# Substitutions in an antibody Fv modelled against a nitroreductase/quinone reductase family protein

The target is a nitroreductase/quinone reductase family protein from Actinomycetes.

Target sequence: MWARVFATGRTPWPVATLEVIGRKSGKPVRLPIIIADLEGERYLVSMLGEDTNWVRNVRAAEHRAVLLQRDRTAVRLDEVPVAHRAPIIKRYCKVATSGRVHIPVDPNAPIAAFEAIATGYPVFRIVPQA

Starting Fv, numbered sequentially along each chain: VH: QVQLVQSGAEVKKPGSSVKVSCKASGGTFSSNTINWVRQAPGQGLEWMGGIIPIFDIANYAQKFQGRVTITADKSTSTAYMELSSLRSEDTAVYYCARIYSDDDHWIKGMDVWGQGTTVTVSS VL: QSVLTQPPSASGTPGQRVTISCSGSSSNIGRGYVNWYQQLPGTAPKLLIYDNDERPSGVPDRFSGSKSGTSASLAISGLQSEDEADYYCAAVPDGVFTEVFGGGIKLTVL

A model of the two together, with the target as the first chain:
């Protein structure tokens, strides 16, 4: 049994709205998303895996999106190579309550366990754009 | 065919608390946002707060911060709103409503509403 | 006291077009999205328009929404007696967590 970083608190700070152009509609689509922070960088993780509409939309939109928290920020979402995903996925599982249900690794497991499943979970680095 | 069914009407004394339930059926629960909106007699709609059950994260209107707690139980597809330190001006109909999120990529407003729960605060 | 301003009432006759306004600010309508709700007497609200101008399935196309700057409008063409209701604009500044309602407007069909 392991505790999430936010298990004792009700904080909205890791949650943002991701807005991306829908690849079929050409219109903005919006969803709630968890931001994982690690070593001064911010990331998105697809906890439902490779085959999700928001990942498909991001890829179709040349990795351009908008994040809404307190401010509206244009961003580029750079895909993280598989080899660098594991620490980020581990951090995500500690931030997100539901990550444990959808990512089949104990958040306190050794990093090798996350390396073993990393290909299944796209990770994007958030790069603010001017 | 999605429904939100709320718990029944309540009569409460000033200073007490009320907890209203909102059970979802006929659709997904965890990825939606469940919101609470109240309407005092003859008044408009007032957003109180909401929760995203898949993240277990709630947010509250500043007016209610410190008096309201919103929770969700994914195993029963039920959200709860608890309002404490009740006053007569808390007399209202309390609605739960969902904002649909399919595959974490679409937000369509509060498209399904519960039937409402009347809470009367009187001495 | 509503952050979004709507006139308290409006009226029209059957067949007319009416426009219902909603005024906000850069901190709500200006950066977010607008939904519209209809509330018939004694009933729960019903989503009428979302994302500024989208209609849910089952909402007639005589209802249309628009947004410009910090203001939003709901237009009802071909007004019918069953359109007599309260109408609320709502802003969603953060896209998912907060919904800020206008004060509502009572539409009377004469």
């Amino acid at each position: 049994m392991w505790a999430r970083v936010f298990a004792t608190g009700r904080t909205p700070w890791p949650v943002a709205t991701l807005e991306v152009i829908g690849r079929k509609s050409g219109k903005p689509v919006r969803l709630p998303i968890i931001i994982a922070d690690l070593e001064g960088e911010r990331y998105l993780v697809s906890m439902l895996g490779e085959d999700t509409n928001w990942v498909r939309n991001v890829r179709a939109a040349e990795h351009r999106a908008v994040l809404l928290q307190r401010d509206r920020t244009a961003v580029r979402l750079d895909e993280v190579p598989v080899a660098h995903r594991a620490p980020i996925i581990k951090r995500y599982c500690k931030v997100a309550t539901s990550g444990r249900v959808h990512i089949p690794v104990d958040p306190n497991a050794p990093i090798a366990a996350f390396e073993a499943i990393a290909t299944g979970y796209p990770v994007f680095r958030i790069v603010p754009q001017a | 065919q999605v429904q939100l069914v709320q718990s029944g009407a309540e009569v409460k004394k000033p200073g007490s608390s009320v907890k209203v339930s909102c059970k979802a059926s006929g659709g997904t629960f965890s990825s939606n946002t469940i919101n609470w909106v109240r309407q005092a007699p003859g008044q408009g709609l007032e957003w109180m707060g909401g929760i995203i059950p898949i993240f277990d994260i709630a947010n509250y209107a500043q007016k209610f911060q410190g008096r309201v707690t919103i929770t969700a139980d994914k195993s029963t597809s039920t959200a709860y709103m608890e309002l404490s330190s009740l006053r007569s001006e808390d007399t209202a109909v309390y609605y739960c409503a969902r904002i649909y999120s399919d595959d974490d990529h679409w937000i369509k407003g509060m498209d399904v509403w519960g039937q409402g729960t009347t809470v009367t605060v009187s001495s | 006291q509503s952050v979004l301003t709507q006139p308290p009432s409006a009226s029209g006759t059957p067949g007319q077009r009416v426009t219902i306004s909603c005024s906000g600010s850069s901190s709500n309508i200006g950066r977010g999205y607008v939904n519209w709700y209809q509330q018939l007497p004694g009933t729960a609200p019903k989503l009428l328009i979302y994302d500024n101008d989208e209609r849910p399935s089952g909402v007639p196309d005589r209802f249309s929404g628009s947004k410009s700057g910090t203001s939003a409008s709901l237009a009802i063409s071909g007004l019918q007696s069953e359109d007599e209701a309260d109408y609320y604009c709502a802003a969603v500044p953060d896209g998912v967590f907060t919904e800020v309602f206008g004060g509502g407007i009572k539409l009377t069909v004469l």

All structures are computed, and every binding outcome is inferred from them rather than measured.

Trial 1. Heavy-chain p.Ile57Leu, in CDR-H2, is predicted to be harmful relative to the starting Fv, which remains the template (the best design so far). Ile57 rests against target Pro12 and Val15, whereas the leucine variant cannot be placed reliably. The two side chains are isomers, so this nonpolar patch may be sensitive to where the side chain branches.

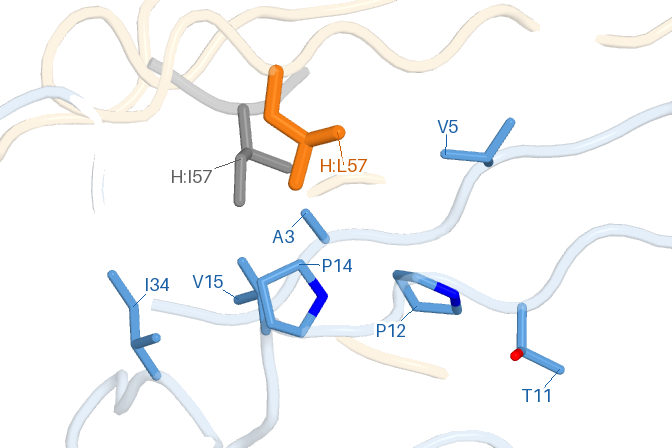
Heavy-chain p.Ile57Leu near target Pro12 and Val15, with the old side chain gray, the new one orange and target residues blue. The close-ups each come from a single predicted structure, whose polar contacts are dashed; the text goes by what most predictions agree on, which may be fewer bonds.

Trial 2. With heavy-chain p.Trp106Val, in CDR-H3, predicted affinity is higher. Tryptophan lies against target Val29, while valine meets Lys27 in a shifted pose. Elsewhere, heavy-chain Ile54 reaches target Leu48, light-chain Pro93 reaches target Gly9, and light-chain Arg31 gains a hydrogen bond to the target Gln69 backbone. Removing the bulky ring may let other loops settle closer. This variant becomes the template.

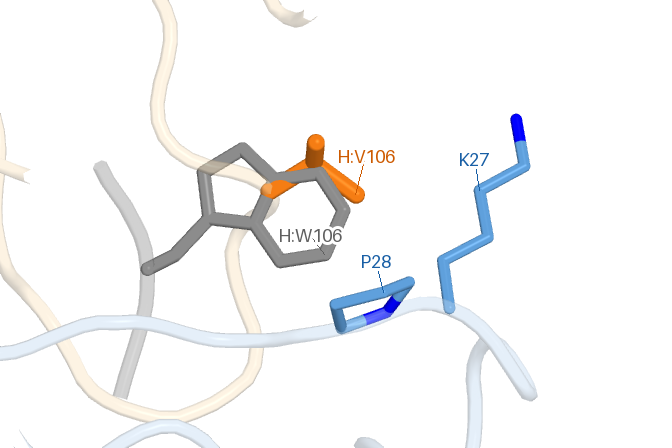
Heavy-chain p.Trp106Val near target Lys27 and Pro28, with the old binder overlaid on the new pose.

Trial 3. Heavy-chain p.Asp104Glu, in CDR-H3, has a negative predicted effect and is not kept. Both acids form a salt bridge with target Arg23 and lie against Asn53, so local contacts do not explain the difference. Heavy-chain Ile54 does lose contact with target Leu48, perhaps an indirect cost of fitting the longer side chain.

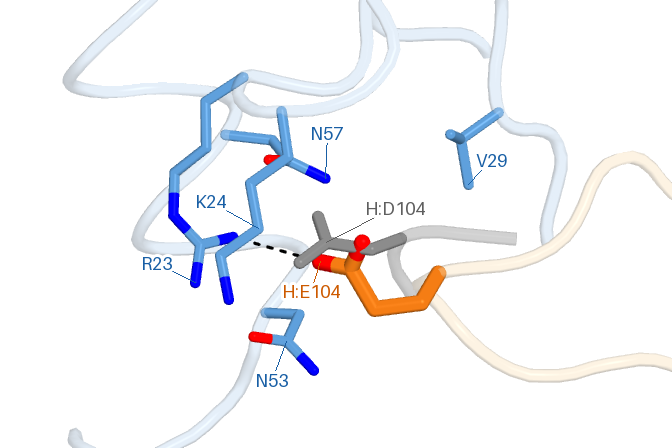
Heavy-chain p.Asp104Glu near target Arg23 and Asn53.

Trial 4. Combining heavy-chain p.Asp104Glu with light-chain p.Asn28Leu makes the modelled interaction much weaker, and the template stands. Asp104 pairs with target Arg23, while Asn28, in CDR-L1, has no consistent target contact. The variant has no dependable pose. Because the loss exceeds that from glutamate alone, leucine probably adds a cost, possibly by disturbing its own loop.

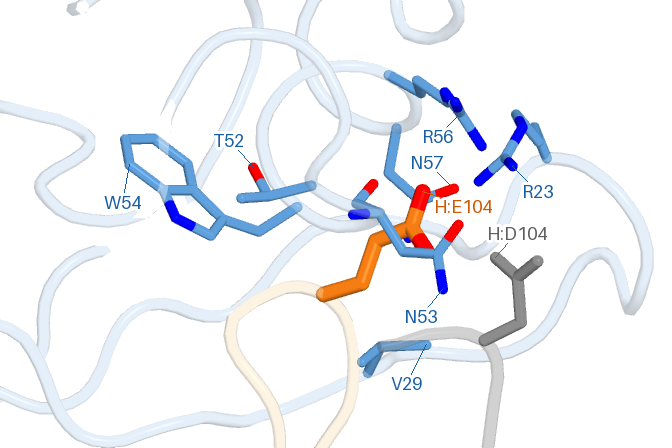
Heavy-chain p.Asp104Glu overlaid on the template pose, near target Arg23 and Asn53.

Trial 5. The Fv carrying heavy-chain p.Ile54Thr and p.Asp103Arg is predicted to bind far more weakly and is set aside. In the template, Ile54 of CDR-H2 contacts target Met47, Leu48 and His102. Asp103 of CDR-H3 touches target Asn53 and Trp54 and hydrogen-bonds to the Asn53 backbone. The variant's placement is uncertain, and the reduced nonpolar surface, the charge reversal or both could be responsible.

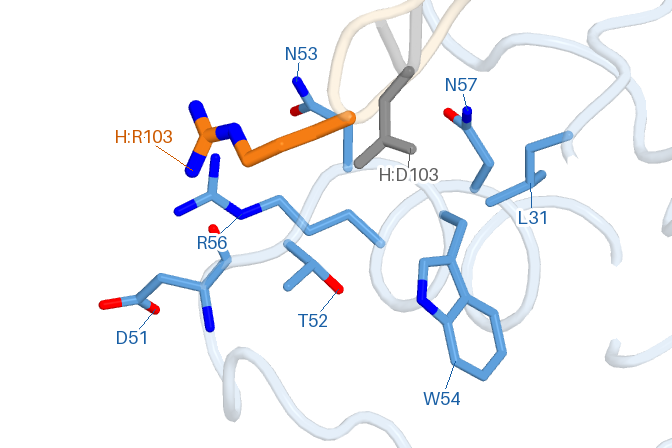
Heavy-chain p.Asp103Arg overlaid on the template pose, near target Asn53 and Trp54.

Trial 6. Light-chain p.Gly95Ala and p.Thr98Ser, both in CDR-L3, are together predicted to be very harmful, and neither is kept. Gly95 only grazes target Thr17, Arg30 and Leu68, and Thr98 brushes target Phe6. Such faint contacts do not explain why the variant lacks a reliable pose. The loop may need glycine's backbone freedom, but neither substitution is tested alone.

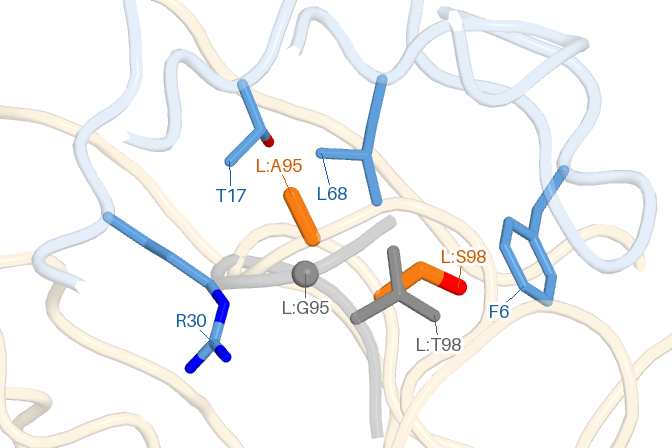
Light-chain p.Gly95Ala and p.Thr98Ser overlaid on the template pose, near target Phe6, Thr17, Arg30 and Leu68.

Trial 7. With heavy-chain p.Asp104Gln and light-chain p.Gly95Thr, predicted affinity is much lower, leaving the template unchanged. Glutamine lacks the charge that pairs Asp104 with target Arg23, and threonine puts a branched side chain into CDR-L3 near target Thr17. No trustworthy complex emerges, and this trial cannot separate the two effects.

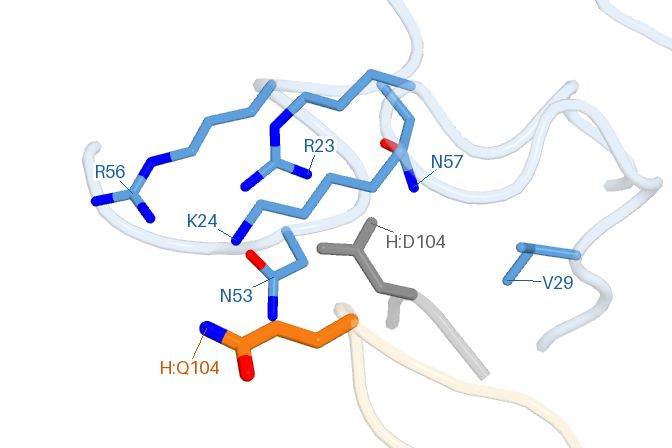
Heavy-chain p.Asp104Gln overlaid on the template pose, near target Arg23, Lys24 and Asn53.

Trial 8. Heavy-chain p.Ile52Leu and p.Val106Trp have a strongly negative predicted effect and are dropped. In the template, Ile52 of CDR-H2 sits against target Pro32 and Val106 against target Lys27. The variant's contacts cannot be assigned with confidence. Trial 2 suggests that restoring tryptophan accounts for some of the loss, and altered branching at position 52 may add to it.

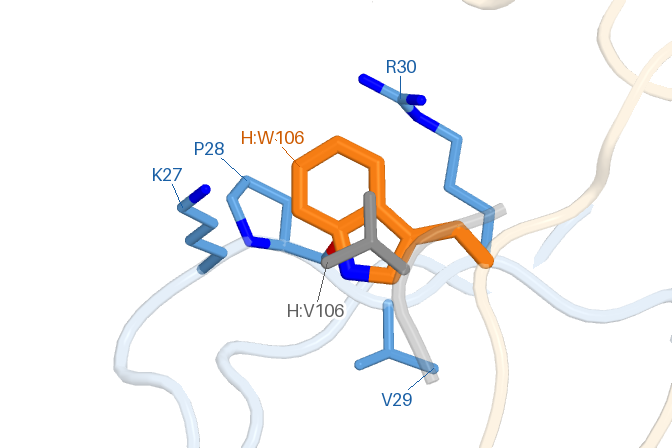
Heavy-chain p.Val106Trp near target Lys27, Pro28, Val29 and Arg30.

Trial 9. Heavy-chain p.Asp104Gln alone makes the modelled interaction much weaker, so the template is retained. Aspartate engages target Arg23 and Asn53, whereas the glutamine variant finds no well-defined pose. This substitution could by itself account for trial 7. Glutamate is similar in length but costs less, which suggests that negative charge matters most here and a short side chain also helps.

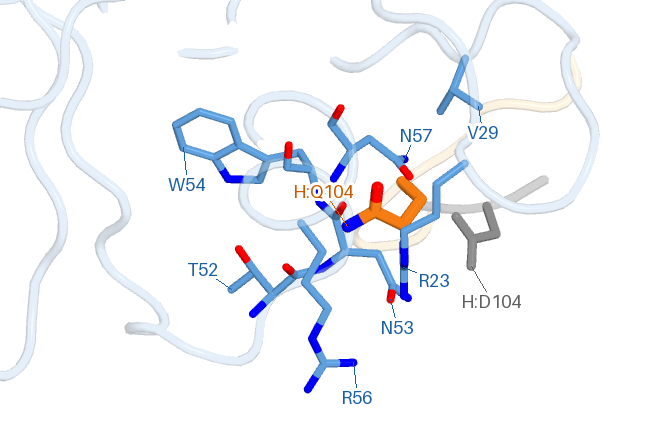
Heavy-chain p.Asp104Gln overlaid on the template pose, near target Arg23, Asn53 and Trp54.

Trial 10. Heavy-chain p.Phe55Val, in CDR-H2, is predicted to be very harmful and is not carried forward. The phenylalanine ring spans target Pro32, Ile33, Ile34 and Met47, and its backbone hydrogen-bonds to target Ser98. With valine, the Fv cannot be positioned reliably. The smaller side chain probably cannot cover this broad hydrophobic patch.

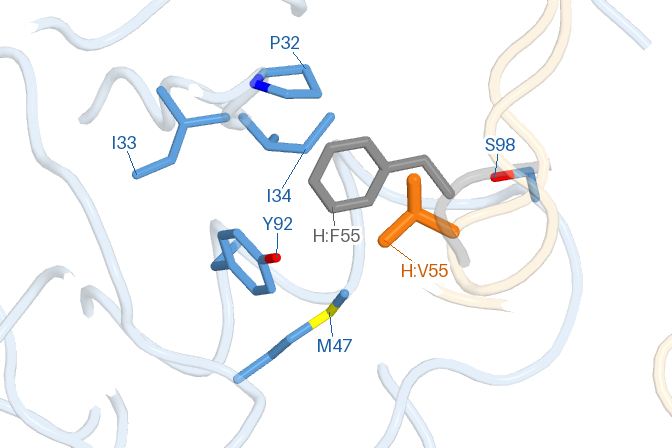
Heavy-chain p.Phe55Val overlaid on the template pose, near target Pro32, Ile33, Ile34 and Met47.

Trial 11. The Fv carrying heavy-chain p.Lys108Asn and light-chain p.Arg31Ile is predicted to bind more tightly and becomes the template. In CDR-H3, Lys108 has no stable partner, whereas asparagine hydrogen-bonds to the target Pro28 backbone and lies against Arg30. In CDR-L1, Arg31 hydrogen-bonds to the backbones of target Gly9, Gln69 and Arg70, while isoleucine merely skims Leu68 and Arg70 through Arg72. As the pose shifts, heavy-chain Val106 gains contact with target Val29 and heavy-chain Ile107 loses contact with target Arg30. The contacts point to asparagine as the source of the gain, though this trial does not isolate it.

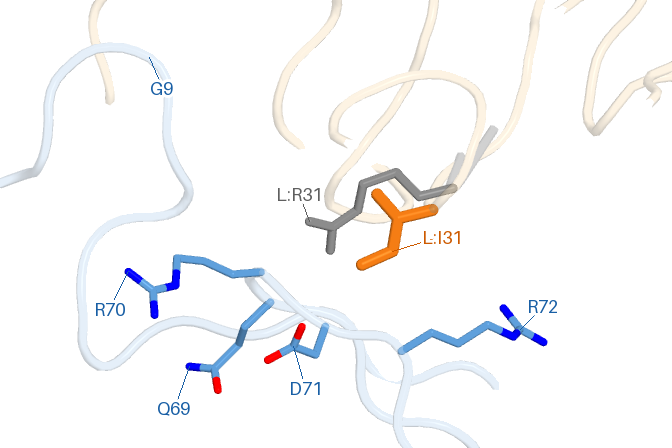
Light-chain p.Arg31Ile near target Gly9, Gln69, Arg70, Asp71 and Arg72.

Trial 12. With light-chain p.Asp51Tyr and p.Gly95Tyr, predicted affinity is far lower, and neither is kept. In CDR-L2, Tyr51 still touches target Arg30 but cannot form aspartate's salt bridge. Tyr95 replaces glycine's faint contacts with packing against target Leu68 and a hydrogen bond from its own backbone to target Thr17. The pose moves, heavy-chain Asn108 loses its contacts with target Pro28 and Arg30, and heavy-chain Val106 trades target Val29 for Arg30. Disruption around Arg30 plausibly outweighs the new contacts, although either tyrosine could contribute.

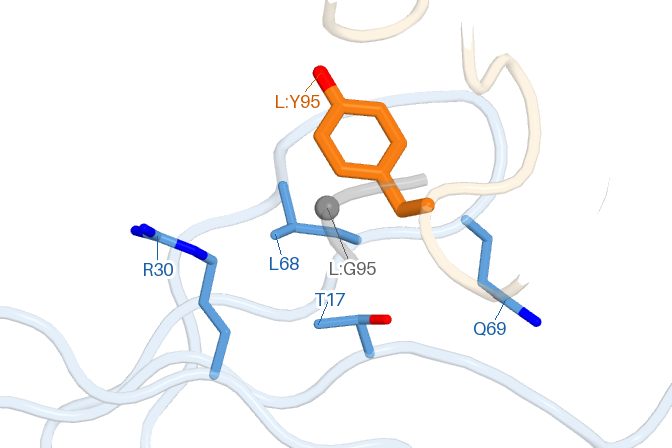
Light-chain p.Gly95Tyr near target Thr17, Arg30, Leu68 and Gln69.

Trial 13. Heavy-chain p.Asn108Lys has a strongly negative predicted effect, so asparagine stays. Lysine still contacts target Arg30, but it brings like charges together and lacks the hydrogen bond to target Pro28. The pose shifts, and heavy-chain Val106 loses target Val29. Because light-chain Ile31 is unchanged, this reversal isolates position 108 and supports a role for asparagine in the gain of trial 11.

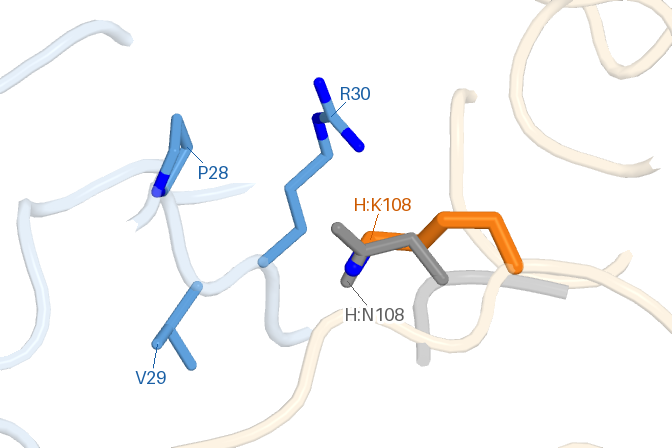
Heavy-chain p.Asn108Lys near target Pro28, Val29 and Arg30.

Trial 14. Heavy-chain p.Val106Pro is predicted to be helpful and enters the template. Valine contacts target Lys27 and Val29, whereas proline keeps only Lys27, so the contacts do not explain the gain. Proline is compact like valine, and its ring may also hold CDR-H3 in a suitable shape.

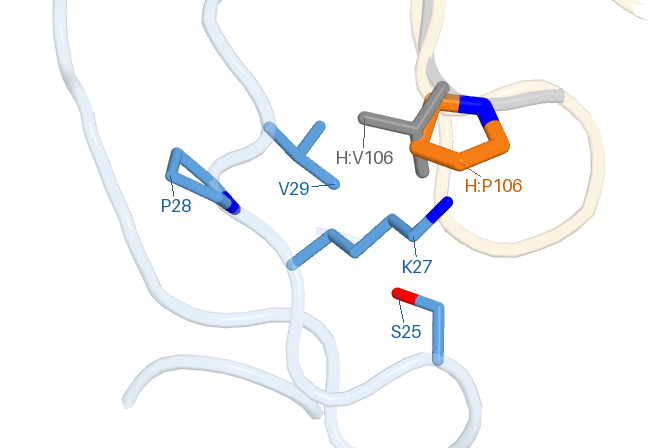
Heavy-chain p.Val106Pro near target Ser25, Lys27, Pro28 and Val29.

Trial 15. Light-chain p.Asp94Asn, in CDR-L3, is predicted to be harmless but brings no clear gain, and the template stands. Aspartate hydrogen-bonds to target Thr11 and, through its own backbone, to target Thr17. Asparagine makes only glancing contact with these and nearby residues. Heavy-chain Phe55 gains a backbone hydrogen bond to target Ser98, which may offset the loss.

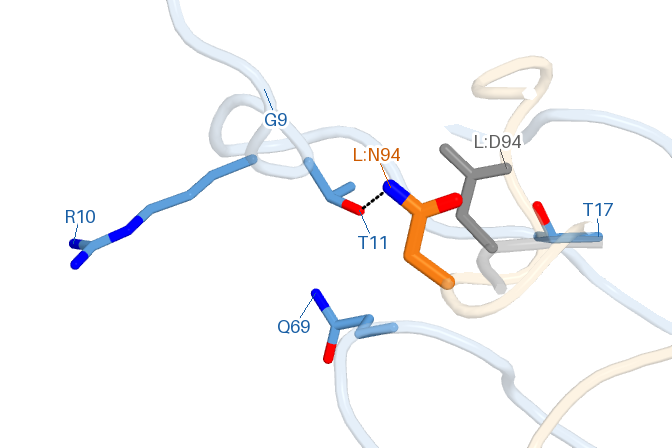
Light-chain p.Asp94Asn near target Gly9, Arg10, Thr11, Thr17 and Gln69.

The best design is the template from trial 14. It carries heavy-chain p.Trp106Pro and p.Lys108Asn with light-chain p.Arg31Ile, has a confidently modelled interface, and is predicted to bind far more tightly than the starting Fv.

Final Fv: VH: QVQLVQSGAEVKKPGSSVKVSCKASGGTFSSNTINWVRQAPGQGLEWMGGIIPIFDIANYAQKFQGRVTITADKSTSTAYMELSSLRSEDTAVYYCARIYSDDDHPINGMDVWGQGTTVTVSS VL: QSVLTQPPSASGTPGQRVTISCSGSSSNIGIGYVNWYQQLPGTAPKLLIYDNDERPSGVPDRFSGSKSGTSASLAISGLQSEDEADYYCAAVPDGVFTEVFGGGIKLTVL

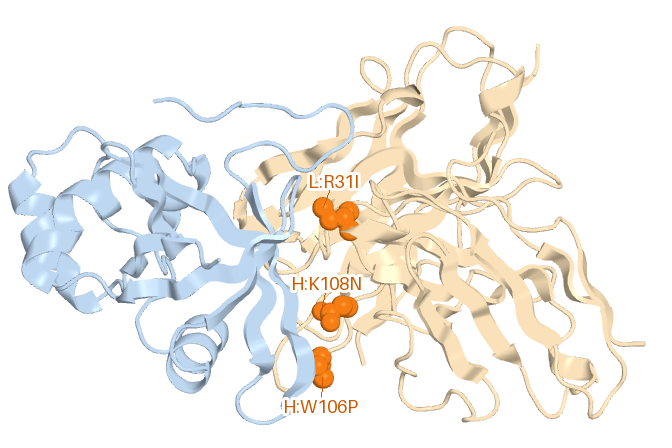
The final complex, with the target pale blue, the Fv pale orange and side chains that differ from the start as orange spheres.

The predictions favor a hydrophobic CDR-H2 against the target's nonpolar surface. Heavy-chain Phe55 covers target Pro32 through Ile34 and Met47, flanked by heavy-chain Ile52, Ile54 and Ile57. Single substitutions support a large ring at 55 and isoleucine's branching at 57, while the evidence at 52 and 54 comes from paired substitutions.

Around the target's basic residues, the predictions favor acidic or neutral polar partners. Target Arg30 is held by heavy-chain Asn108 and light-chain Asp51 and Tyr33, and target Lys27 pairs with light-chain Glu54, although Tyr33 and Glu54 are never varied. Target Arg23 pairs with heavy-chain Asp103 in the final model and with Asp104 in an earlier template, where aspartate is preferred over glutamate and glutamine. Heavy-chain position 106 suits a compact residue, with proline the best of those tried, and light-chain position 94 accepts aspartate or asparagine.

The models disfavor lysine at heavy-chain 108, tryptophan at 106, loss of charge at 104, leucine at 57 and a small side chain at 55. Keeping light-chain Gly95 is also prudent, since every variant replacing it is predicted to bind far more weakly, though each carries a second substitution.